# Side-chain changes in a minibinder against a bacterial RidA family protein

The target, a bacterial RidA family protein: MRVQFGDTVLLLISGTASVGPNGESLHPGDLRRQARRTFDNIKALLHSEAADWHDVVRTTVYLADMRDYDAFNEVRNAFYREETLIPFPASTCVEARLCRPDLLVEIEAMAVIPANRRA

The starting minibinder, 73 residues long: SNYPVLDFKGKSLEEIVAILKKQGVGKYIVEADSEERLNMIAAMAALQAADQRLSFDVRQIDPQRRYVLTIRQ

Predicted starting complex, target first:
Amino acid sequence: MRVQFGDTVLLLISGTASVGPNGESLHPGDLRRQARRTFDNIKALLHSEAADWHDVVRTTVYLADMRDYDAFNEVRNAFYREETLIPFPASTCVEARLCRPDLLVEIEAMAVIPANRRA
Amino acid sequence: SNYPVLDFKGKSLEEIVAILKKQGVGKYIVEADSEERLNMIAAMAALQAADQRLSFDVRQIDPQRRYVLTIRQ
Repeated sequence: MRVQFGDTVLLLISGTASVGPNGESLHPGDLRRQARRTFDNIKALLHSEAADWHDVVRTTVYLADMRDYDAFNEVRNAFYREETLIPFPASTCVEARLCRPDLLVEIEAMAVIPANRRA
Repeated sequence: SNYPVLDFKGKSLEEIVAILKKQGVGKYIVEADSEERLNMIAAMAALQAADQRLSFDVRQIDPQRRYVLTIRQ
């Protein structure tokens, strides 16, 4: 979803999880592989909107179990370092029941891009 | 934890924005019920969109009531 105010566009990436091209759950029970897949899926969504992870200013992370917080952050930080993000996007992390029992993490992202960039 | 406490219970989006604008860099305990979660996220998003040097990291530390907030710039 795109929201424009002045010369700035907010790009809102809705909740994204560890799913394949046909919507099937990938890596059930494996928080670390699910987190990595989710970051890759968001990268693809950003690219489809002519954006990238460098445009992301914050994420909201929904964990099925907050005991996975440290493992999730390790994967996130590795991904952010691979993408050379400086600074890292800000994060809100909360516990939530996800829509599928085999999904352990869901992420929403907010990117900020200039209004003159082509969609 | 001995961090300052910010109380968002019963607060509107605009009230949360006002509270966050007053705070300096540092760590805080935030108290918010589940009803204020969306307002809290929206307030932080709006402030970061307006000043992209600003960062609000939030982690839930118990069910539906408390978060650790880190403000950086």

The site centred on a target strand with backbone available for pairing. The binder's third strand ran along it, Val58 and Gln60 forming backbone hydrogen bonds with the stretch from target Ser91 to Cys93. From the binder's second helix, Arg37, Ile41 and Ala45 rested on target Val94, Thr92 and Met110, respectively, while Gln48 hydrogen-bonded to target Val57 and Arg58.

All structures and binding effects described here were computed, and none was measured in an experiment. Each design was compared with the parent sequence, meaning the best one up to that point. Residues belong to the binder unless marked as the target's.

## 1. K21R + S55R

Lys21, in the first helix, had no lasting contact with the target, and Ser55, in the third strand, only grazed target Ala90. With both changed to arginine, predicted affinity rose, and this design became the parent sequence.

Arg55 lay against target Ala90 and hydrogen-bonded to the backbone of target Phe88, as did Arg72. Met44 and Arg59 gained packing on target Arg58 and Met66, respectively, while Gln52 left target Val112. Arg21 stayed out of the interface, making position 55 the likelier contributor, but neither change was tested alone.

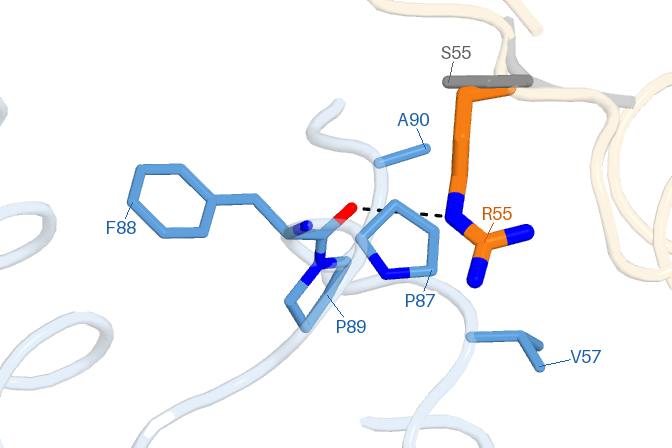
S55R, with the old side chain in gray, the new one in orange, and target Val57, Pro87, Phe88, Pro89 and Ala90 in blue. In every panel, a dashed line is a polar contact in that particular model; some don't hold up in repeat predictions, and the text doesn't count them.

## 2. P63D

Aspartate replaced Pro63, a loop residue with no regular partner on the target. Predicted affinity rose, and the change was carried forward.

Asp63 sat near target Glu95, a pairing of like charges that does not explain the gain. Elsewhere, Ala49 settled against target Leu10 and Gln52 returned to target Val112. Removing proline's backbone constraint may have let the binder seat better.

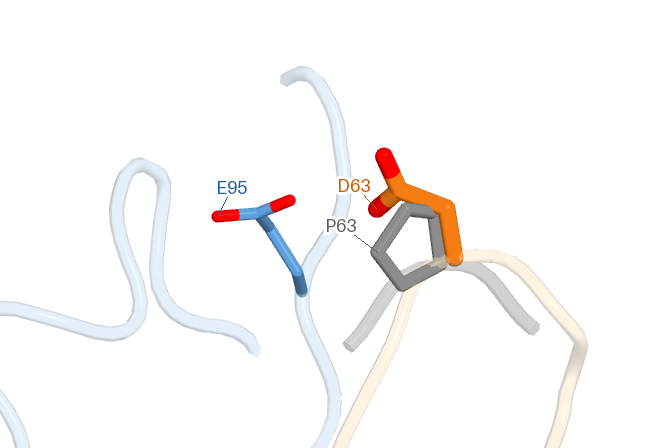
P63D beside target Glu95.

## 3. A49G

Ala49, in the second helix, rested its methyl group on target Leu10, and glycine removed that group. Predicted affinity fell sharply, so the parent sequence was kept.

The binder could no longer be placed reliably on the target. Glycine both gives up a nonpolar contact and tends to destabilize helices, and either effect could have mattered.

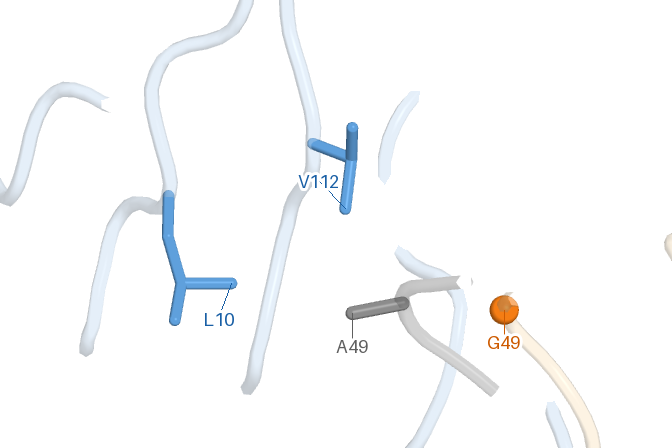
A49G with target Leu10 and Val112.

## 4. V25P + F56A

Val25 lay in a loop outside the interface, whereas Phe56, in the third strand, brushed target Arg58, Ala90 and Ser91. Changing them to proline and alanine brought a large fall in predicted affinity, and the pair was dropped.

No dependable binding arrangement emerged. A strained loop or the missing aromatic ring might have disturbed the fold, but this design could not separate the two.

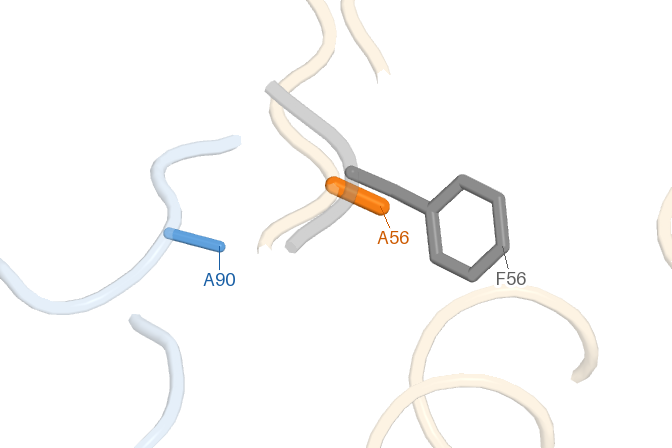
F56A near target Ala90, with the variant superimposed on the parent's pose.

## 5. V25P + M40F

Here the loop proline was paired with phenylalanine in place of Met40, in the second helix. Neither original residue touched the target consistently. Predicted affinity fell, leaving the parent sequence in place.

The new side chains also stayed off the target. Asp57 gained packing on target Ala90, but Ala49 left target Leu10, and Arg72 lost its hydrogen bonds to the backbone of target Phe88 and Pro89. The effect was probably indirect, passed through the binder's fold.

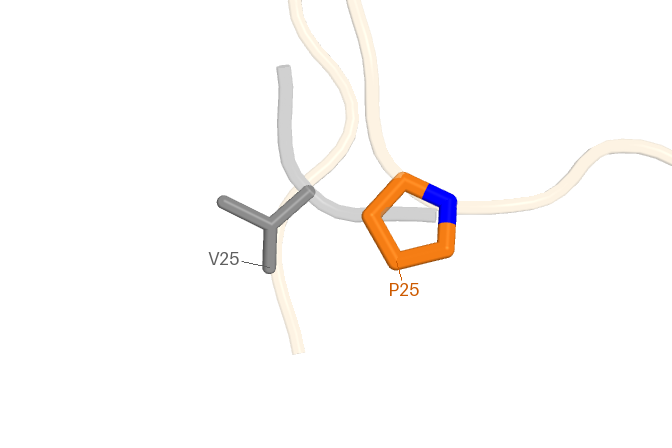
V25P, with no target residue near enough to be drawn.

## 6. F56A

This design changed only Phe56, with its light contacts to target Arg58, Ala90 and Ser91. Predicted affinity fell steeply, and phenylalanine was retained.

The binder's position on the target became uncertain, so F56A could cause a large loss without V25P. Because the ring had so little contact with the target, its role may have been to support the binder's own structure.

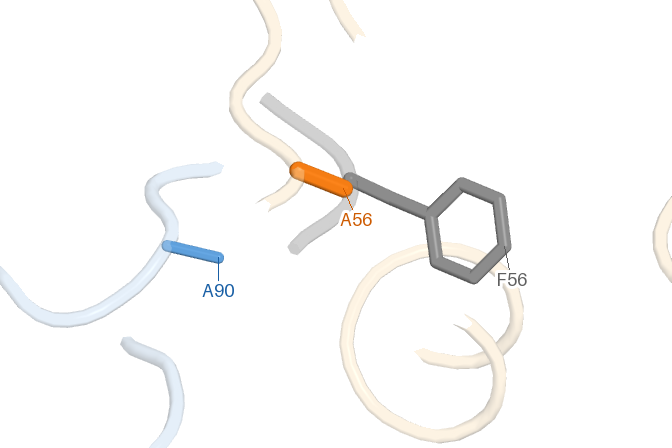
F56A overlaid on the parent's pose, next to target Ala90.

## 7. A49Y + V58F

Two aromatic residues came in together. Ala49 had touched target Leu10, while Val58 had paired with the backbone of target Ser91 and Cys93 and leaned on target Thr92. The fall in predicted affinity was large, and neither change was kept.

Phe58 preserved valine's contacts, but Tyr49 found no stable partner. Although Arg55 reached target Pro87, the helix lost its packing on target Val94 and Thr92 and the hydrogen bond from Gln48 to target Arg58. Added bulk at either position may have levered the helix away.

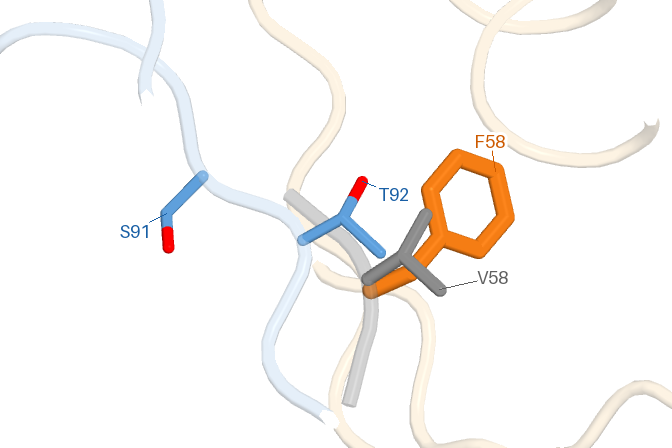
V58F with target Ser91 and Thr92.

## 8. V25P

Proline alone replaced Val25, the loop residue lying clear of the target. Predicted affinity fell a long way, and the parent sequence stood.

Pro25 made no target contact either, yet Gln48, Ala49 and Gln52 lost their packing on target Arg58, Leu10 and Val112, respectively. Proline may have reshaped the loop and displaced the end of the second helix. The milder loss in design 5 hints that M40F partly compensated.

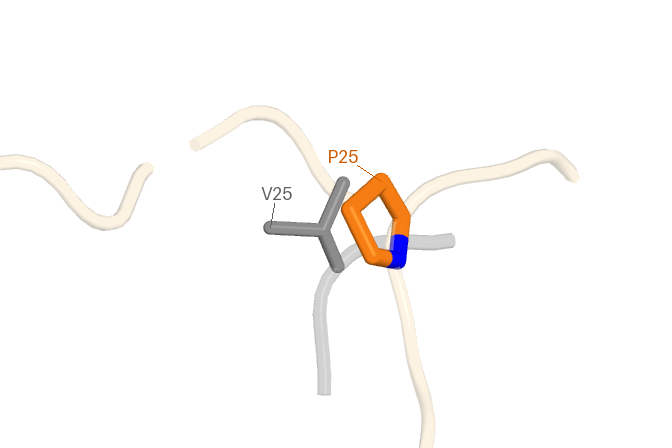
The V25P change, with no target residue within drawing range.

## 9. L38Q

Leu38, in the second helix, had no persistent target contact before it became glutamine. This design suffered a steep fall in predicted affinity and was set aside.

It gave no reliable model of the complex. A helical leucine outside the interface often packs within its own protein, so a polar amide here may have weakened the binder's core.

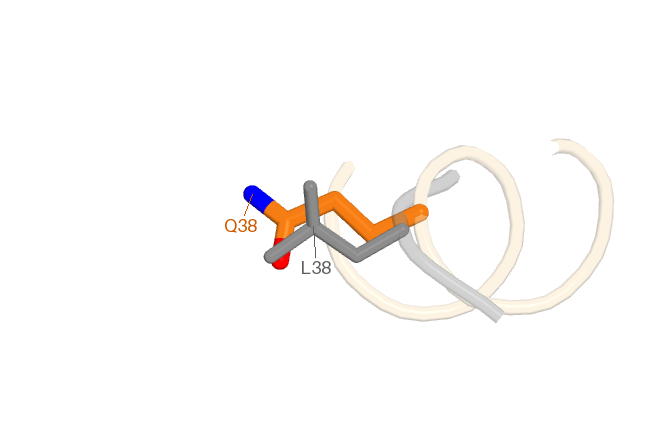
L38Q superimposed on the parent's pose, with no target residue close enough to show.

## 10. R55A

Arg55 hydrogen-bonded to the backbone of target Phe88 and lay against target Ala90. When it was trimmed to alanine, predicted affinity rose. The new parent sequence carried Arg21, Ala55 and Asp63.

Ala55 only skimmed target Ala90, while Gln52 gained packing on target Val57. The arginine's contacts were evidently dispensable. Perhaps they did not repay the cost of immobilizing a long, charged side chain and drawing it out of water.

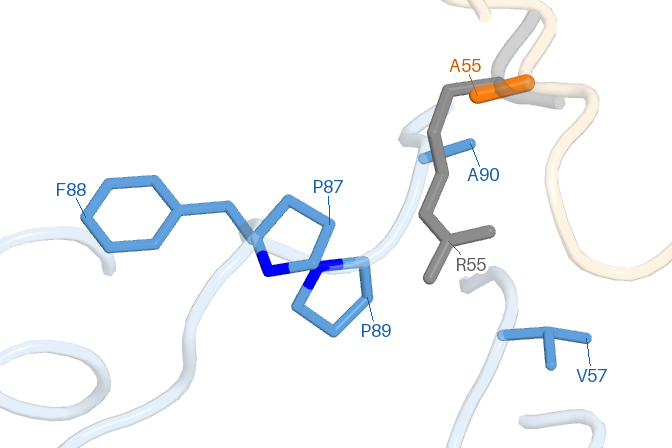
R55A among target Val57, Pro87, Phe88, Pro89 and Ala90.

## 11. F56A

In the new parent sequence, Phe56 hydrogen-bonded through its backbone to target Arg58. Alanine in this setting made predicted affinity fall sharply and was not adopted.

Once more, the binder had no trustworthy placement. Alanine offers the same backbone groups, which suggests that the ring mattered indirectly, possibly by holding the strand in shape.

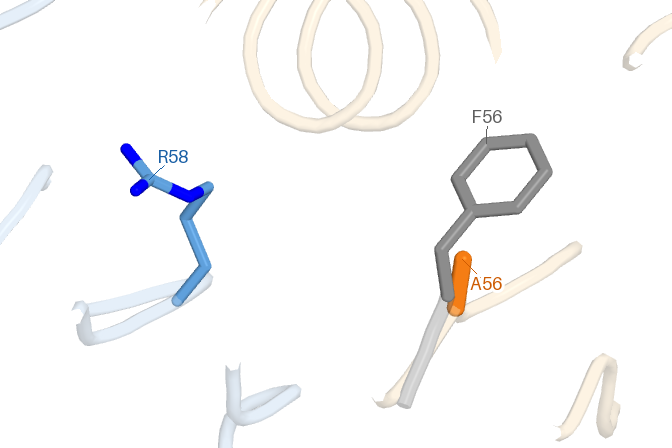
F56A beside target Arg58.

## 12. R59I

Arg59, in the third strand, lay against target Tyr69 and was changed to isoleucine. Predicted affinity fell heavily, so arginine stayed.

The modelled complex was too uncertain to reveal new contacts. Isoleucine generally suits strands, but it may have lacked the reach or positive charge that lets arginine interact well with an aromatic ring.

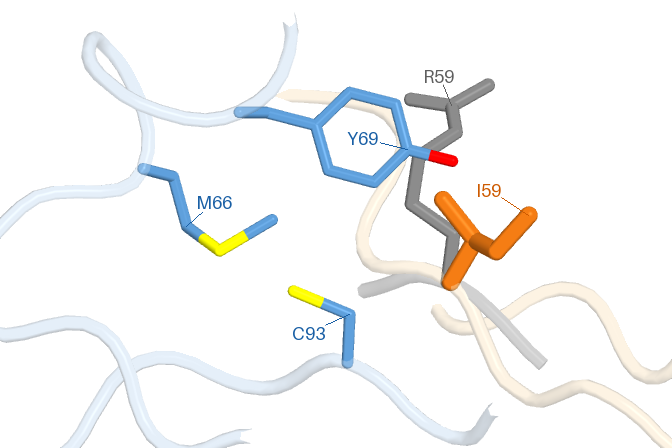
R59I laid over the parent's pose, with target Met66, Tyr69 and Cys93.

## 13. A49S

Serine added a hydroxyl group to Ala49, the residue touching target Leu10. A large fall in predicted affinity followed, and the change was discarded.

Ser49 held no lasting target contact, and Gln60 lost its packing on target Glu95. A polar group probably suited the leucine surface poorly, and serine also favors helices less than alanine does.

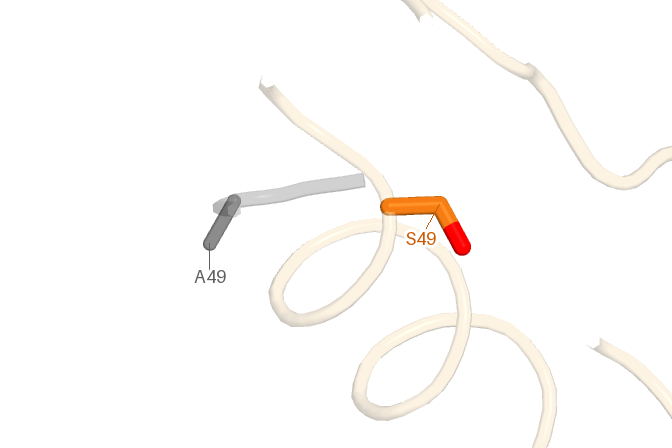
A49S, with the parent binder overlaid on the new pose and no target residue near enough to draw.

## 14. F56G

Glycine removed the whole side chain of Phe56, whose backbone bonded to target Arg58. Predicted affinity fell, and the parent sequence was unchanged.

Gly56 kept that bond, but Ile41 and Ala45 came away from target Thr92 and Met110. Gln48 traded its hydrogen bond to target Val57 for packing on target Val57 and Met110. This fits a role for the ring in positioning the helix, although the contacts do not explain why glycine cost less than alanine.

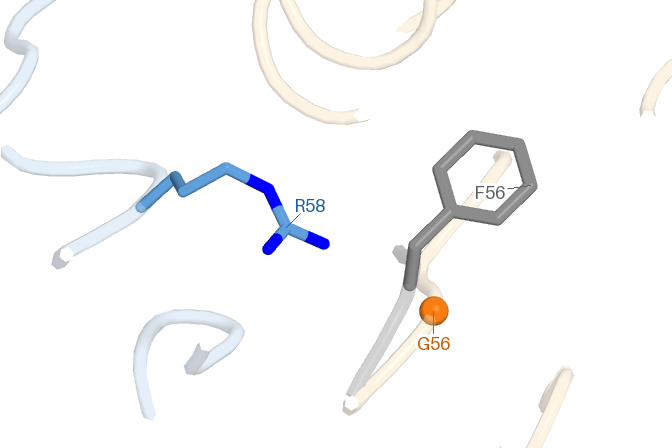
F56G next to target Arg58.

## 15. Q52M

Gln52, in the loop after the second helix, touched target Val57 and Val112. With methionine there, predicted affinity fell steeply, and glutamine was kept.

Met52 reached only target Val57. A nonpolar side chain might seem a natural match for two valines, but glutamine's amide may have helped to shape the loop or suited a partly exposed position.

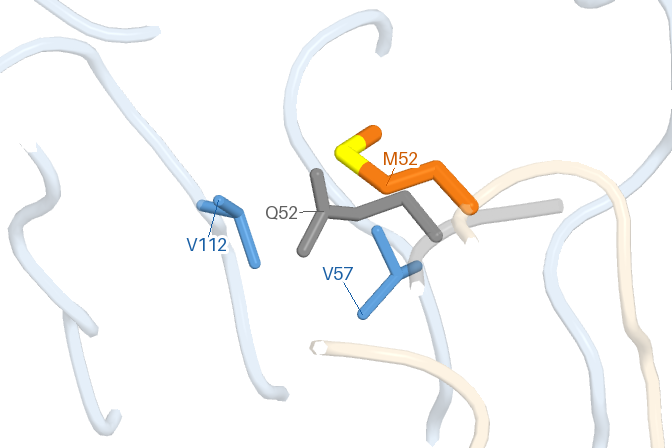
Q52M with target Val57 and Val112.

## 16. D57N

Asp57, in the third strand, hydrogen-bonded to the backbone of target Ser91. Asparagine offered a similar shape without the charge. Predicted affinity fell by a wide margin, and the design went no further.

Asn57 kept the bond and added packing on target Ala90, while Arg59 reached target Met66. However, Gln52, Gln60 and Arg72 lost contacts with target Val57, Glu95 and Phe88, respectively. The negative charge may have helped to organize the binder's nearby side chains.

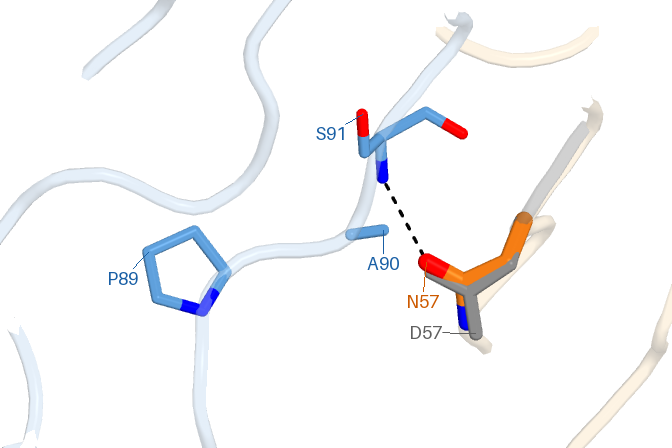
D57N alongside target Pro89, Ala90 and Ser91.

## 17. V25P + M40F

This pair was now applied to the parent sequence containing Ala55, in which Val25 and Met40 still lay outside the interface. The result was a fall in predicted affinity, and both original residues remained.

Neither replacement engaged the target, and Gln52 slipped off target Val57. An indirect effect on the binder's shape again seemed likely.

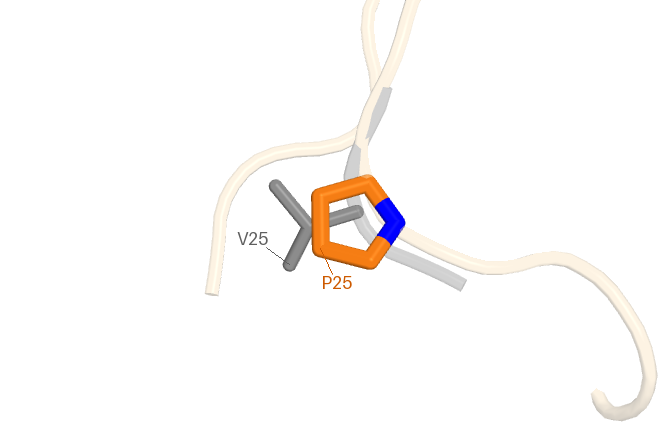
V25P in close-up, with no target residue close enough to appear.

## 18. I41Q

Ile41, in the second helix, sat against target Thr92 and was exchanged for glutamine. Predicted affinity fell greatly, so isoleucine was retained.

Gln41 still touched target Thr92 and added a hydrogen bond to target Thr60. Meanwhile, target Glu95 lost its backbone hydrogen bond from Arg37 and its packing with Gln60. The new bond probably could not offset burying a polar amide where a nonpolar side chain had fitted.

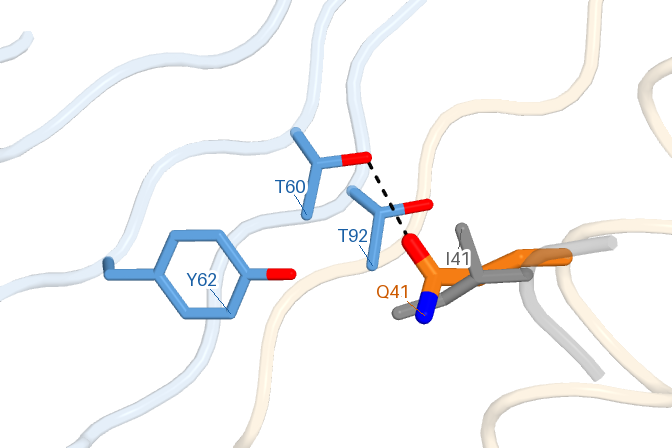
I41Q with target Thr60, Tyr62 and Thr92.

## 19. A49L

Leucine put a larger nonpolar side chain where Ala49 met target Leu10. Predicted affinity fell sharply, and the parent sequence was kept.

The binder shifted, leaving Leu49 without a steady partner. Glu35 now touched target Val94 and Asn39 hydrogen-bonded to target Arg58 and Thr60, but Arg37 and Ile41 lost their hold on target Val94, Glu95 and Thr92. The original arrangement apparently had too little room for leucine.

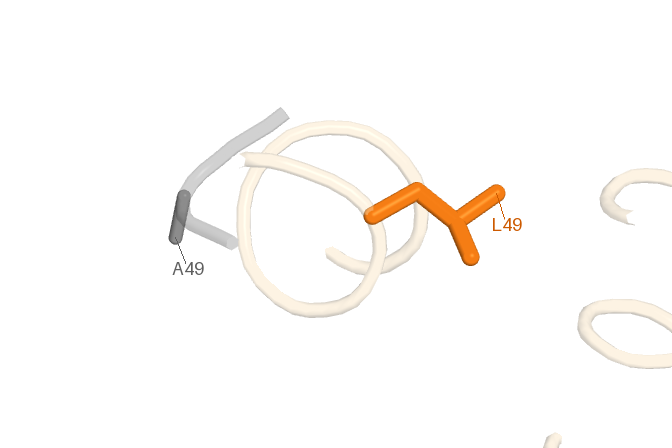
A49L, with the parent binder superimposed on the new pose and no target residue within drawing range.

## What the predictions favor against this target

The best sequence came from design 10: SNYPVLDFKGKSLEEIVAILRKQGVGKYIVEADSEERLNMIAAMAALQAADQRLAFDVRQIDDQRRYVLTIRQ

It differed from the start by K21R + S55A + P63D. Its predicted affinity was far higher, and its interface was modelled with confidence.

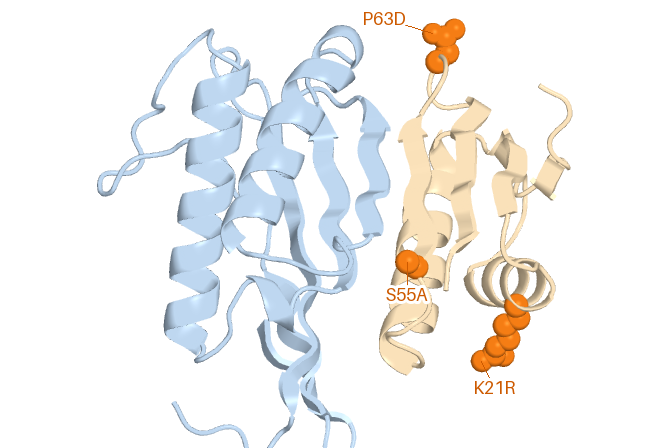
The whole final complex, with the target in pale blue, the binder in pale orange and the side chains that differ from the start as orange spheres.

The predictions favored a binder that paired a strand with the target and laid a helix beside it. In the strand, Val58 and Gln60 supplied backbone pairing along target Ser91 to Cys93. Aspartate was preferred to asparagine at 57, and arginine to isoleucine at 59, opposite target Tyr69. Further along the chain, Gln64, Tyr67 and Arg72 met target Glu95, Val94 and Phe88, respectively.

On the helix, the preferred residues were nonpolar isoleucine at 41, against target Thr92, and alanine at 49, against target Leu10, where smaller, larger and more polar replacements all fared much worse. Arg37, Ala45 and Gln48 also carried the interface, though they were never varied. In the following loop, glutamine at 52 spanned target Val57 and Val112 better than methionine did.

A small alanine sufficed at 55, and aspartate was favored over proline at 63 despite the nearby negative charge. The predictions argued against removing the Phe56 ring, making Leu38 polar or placing proline at 25, probably because those positions supported the binder's shape. They also argued against accepting a new hydrogen bond or contact at the expense of the existing fit of helix and strand.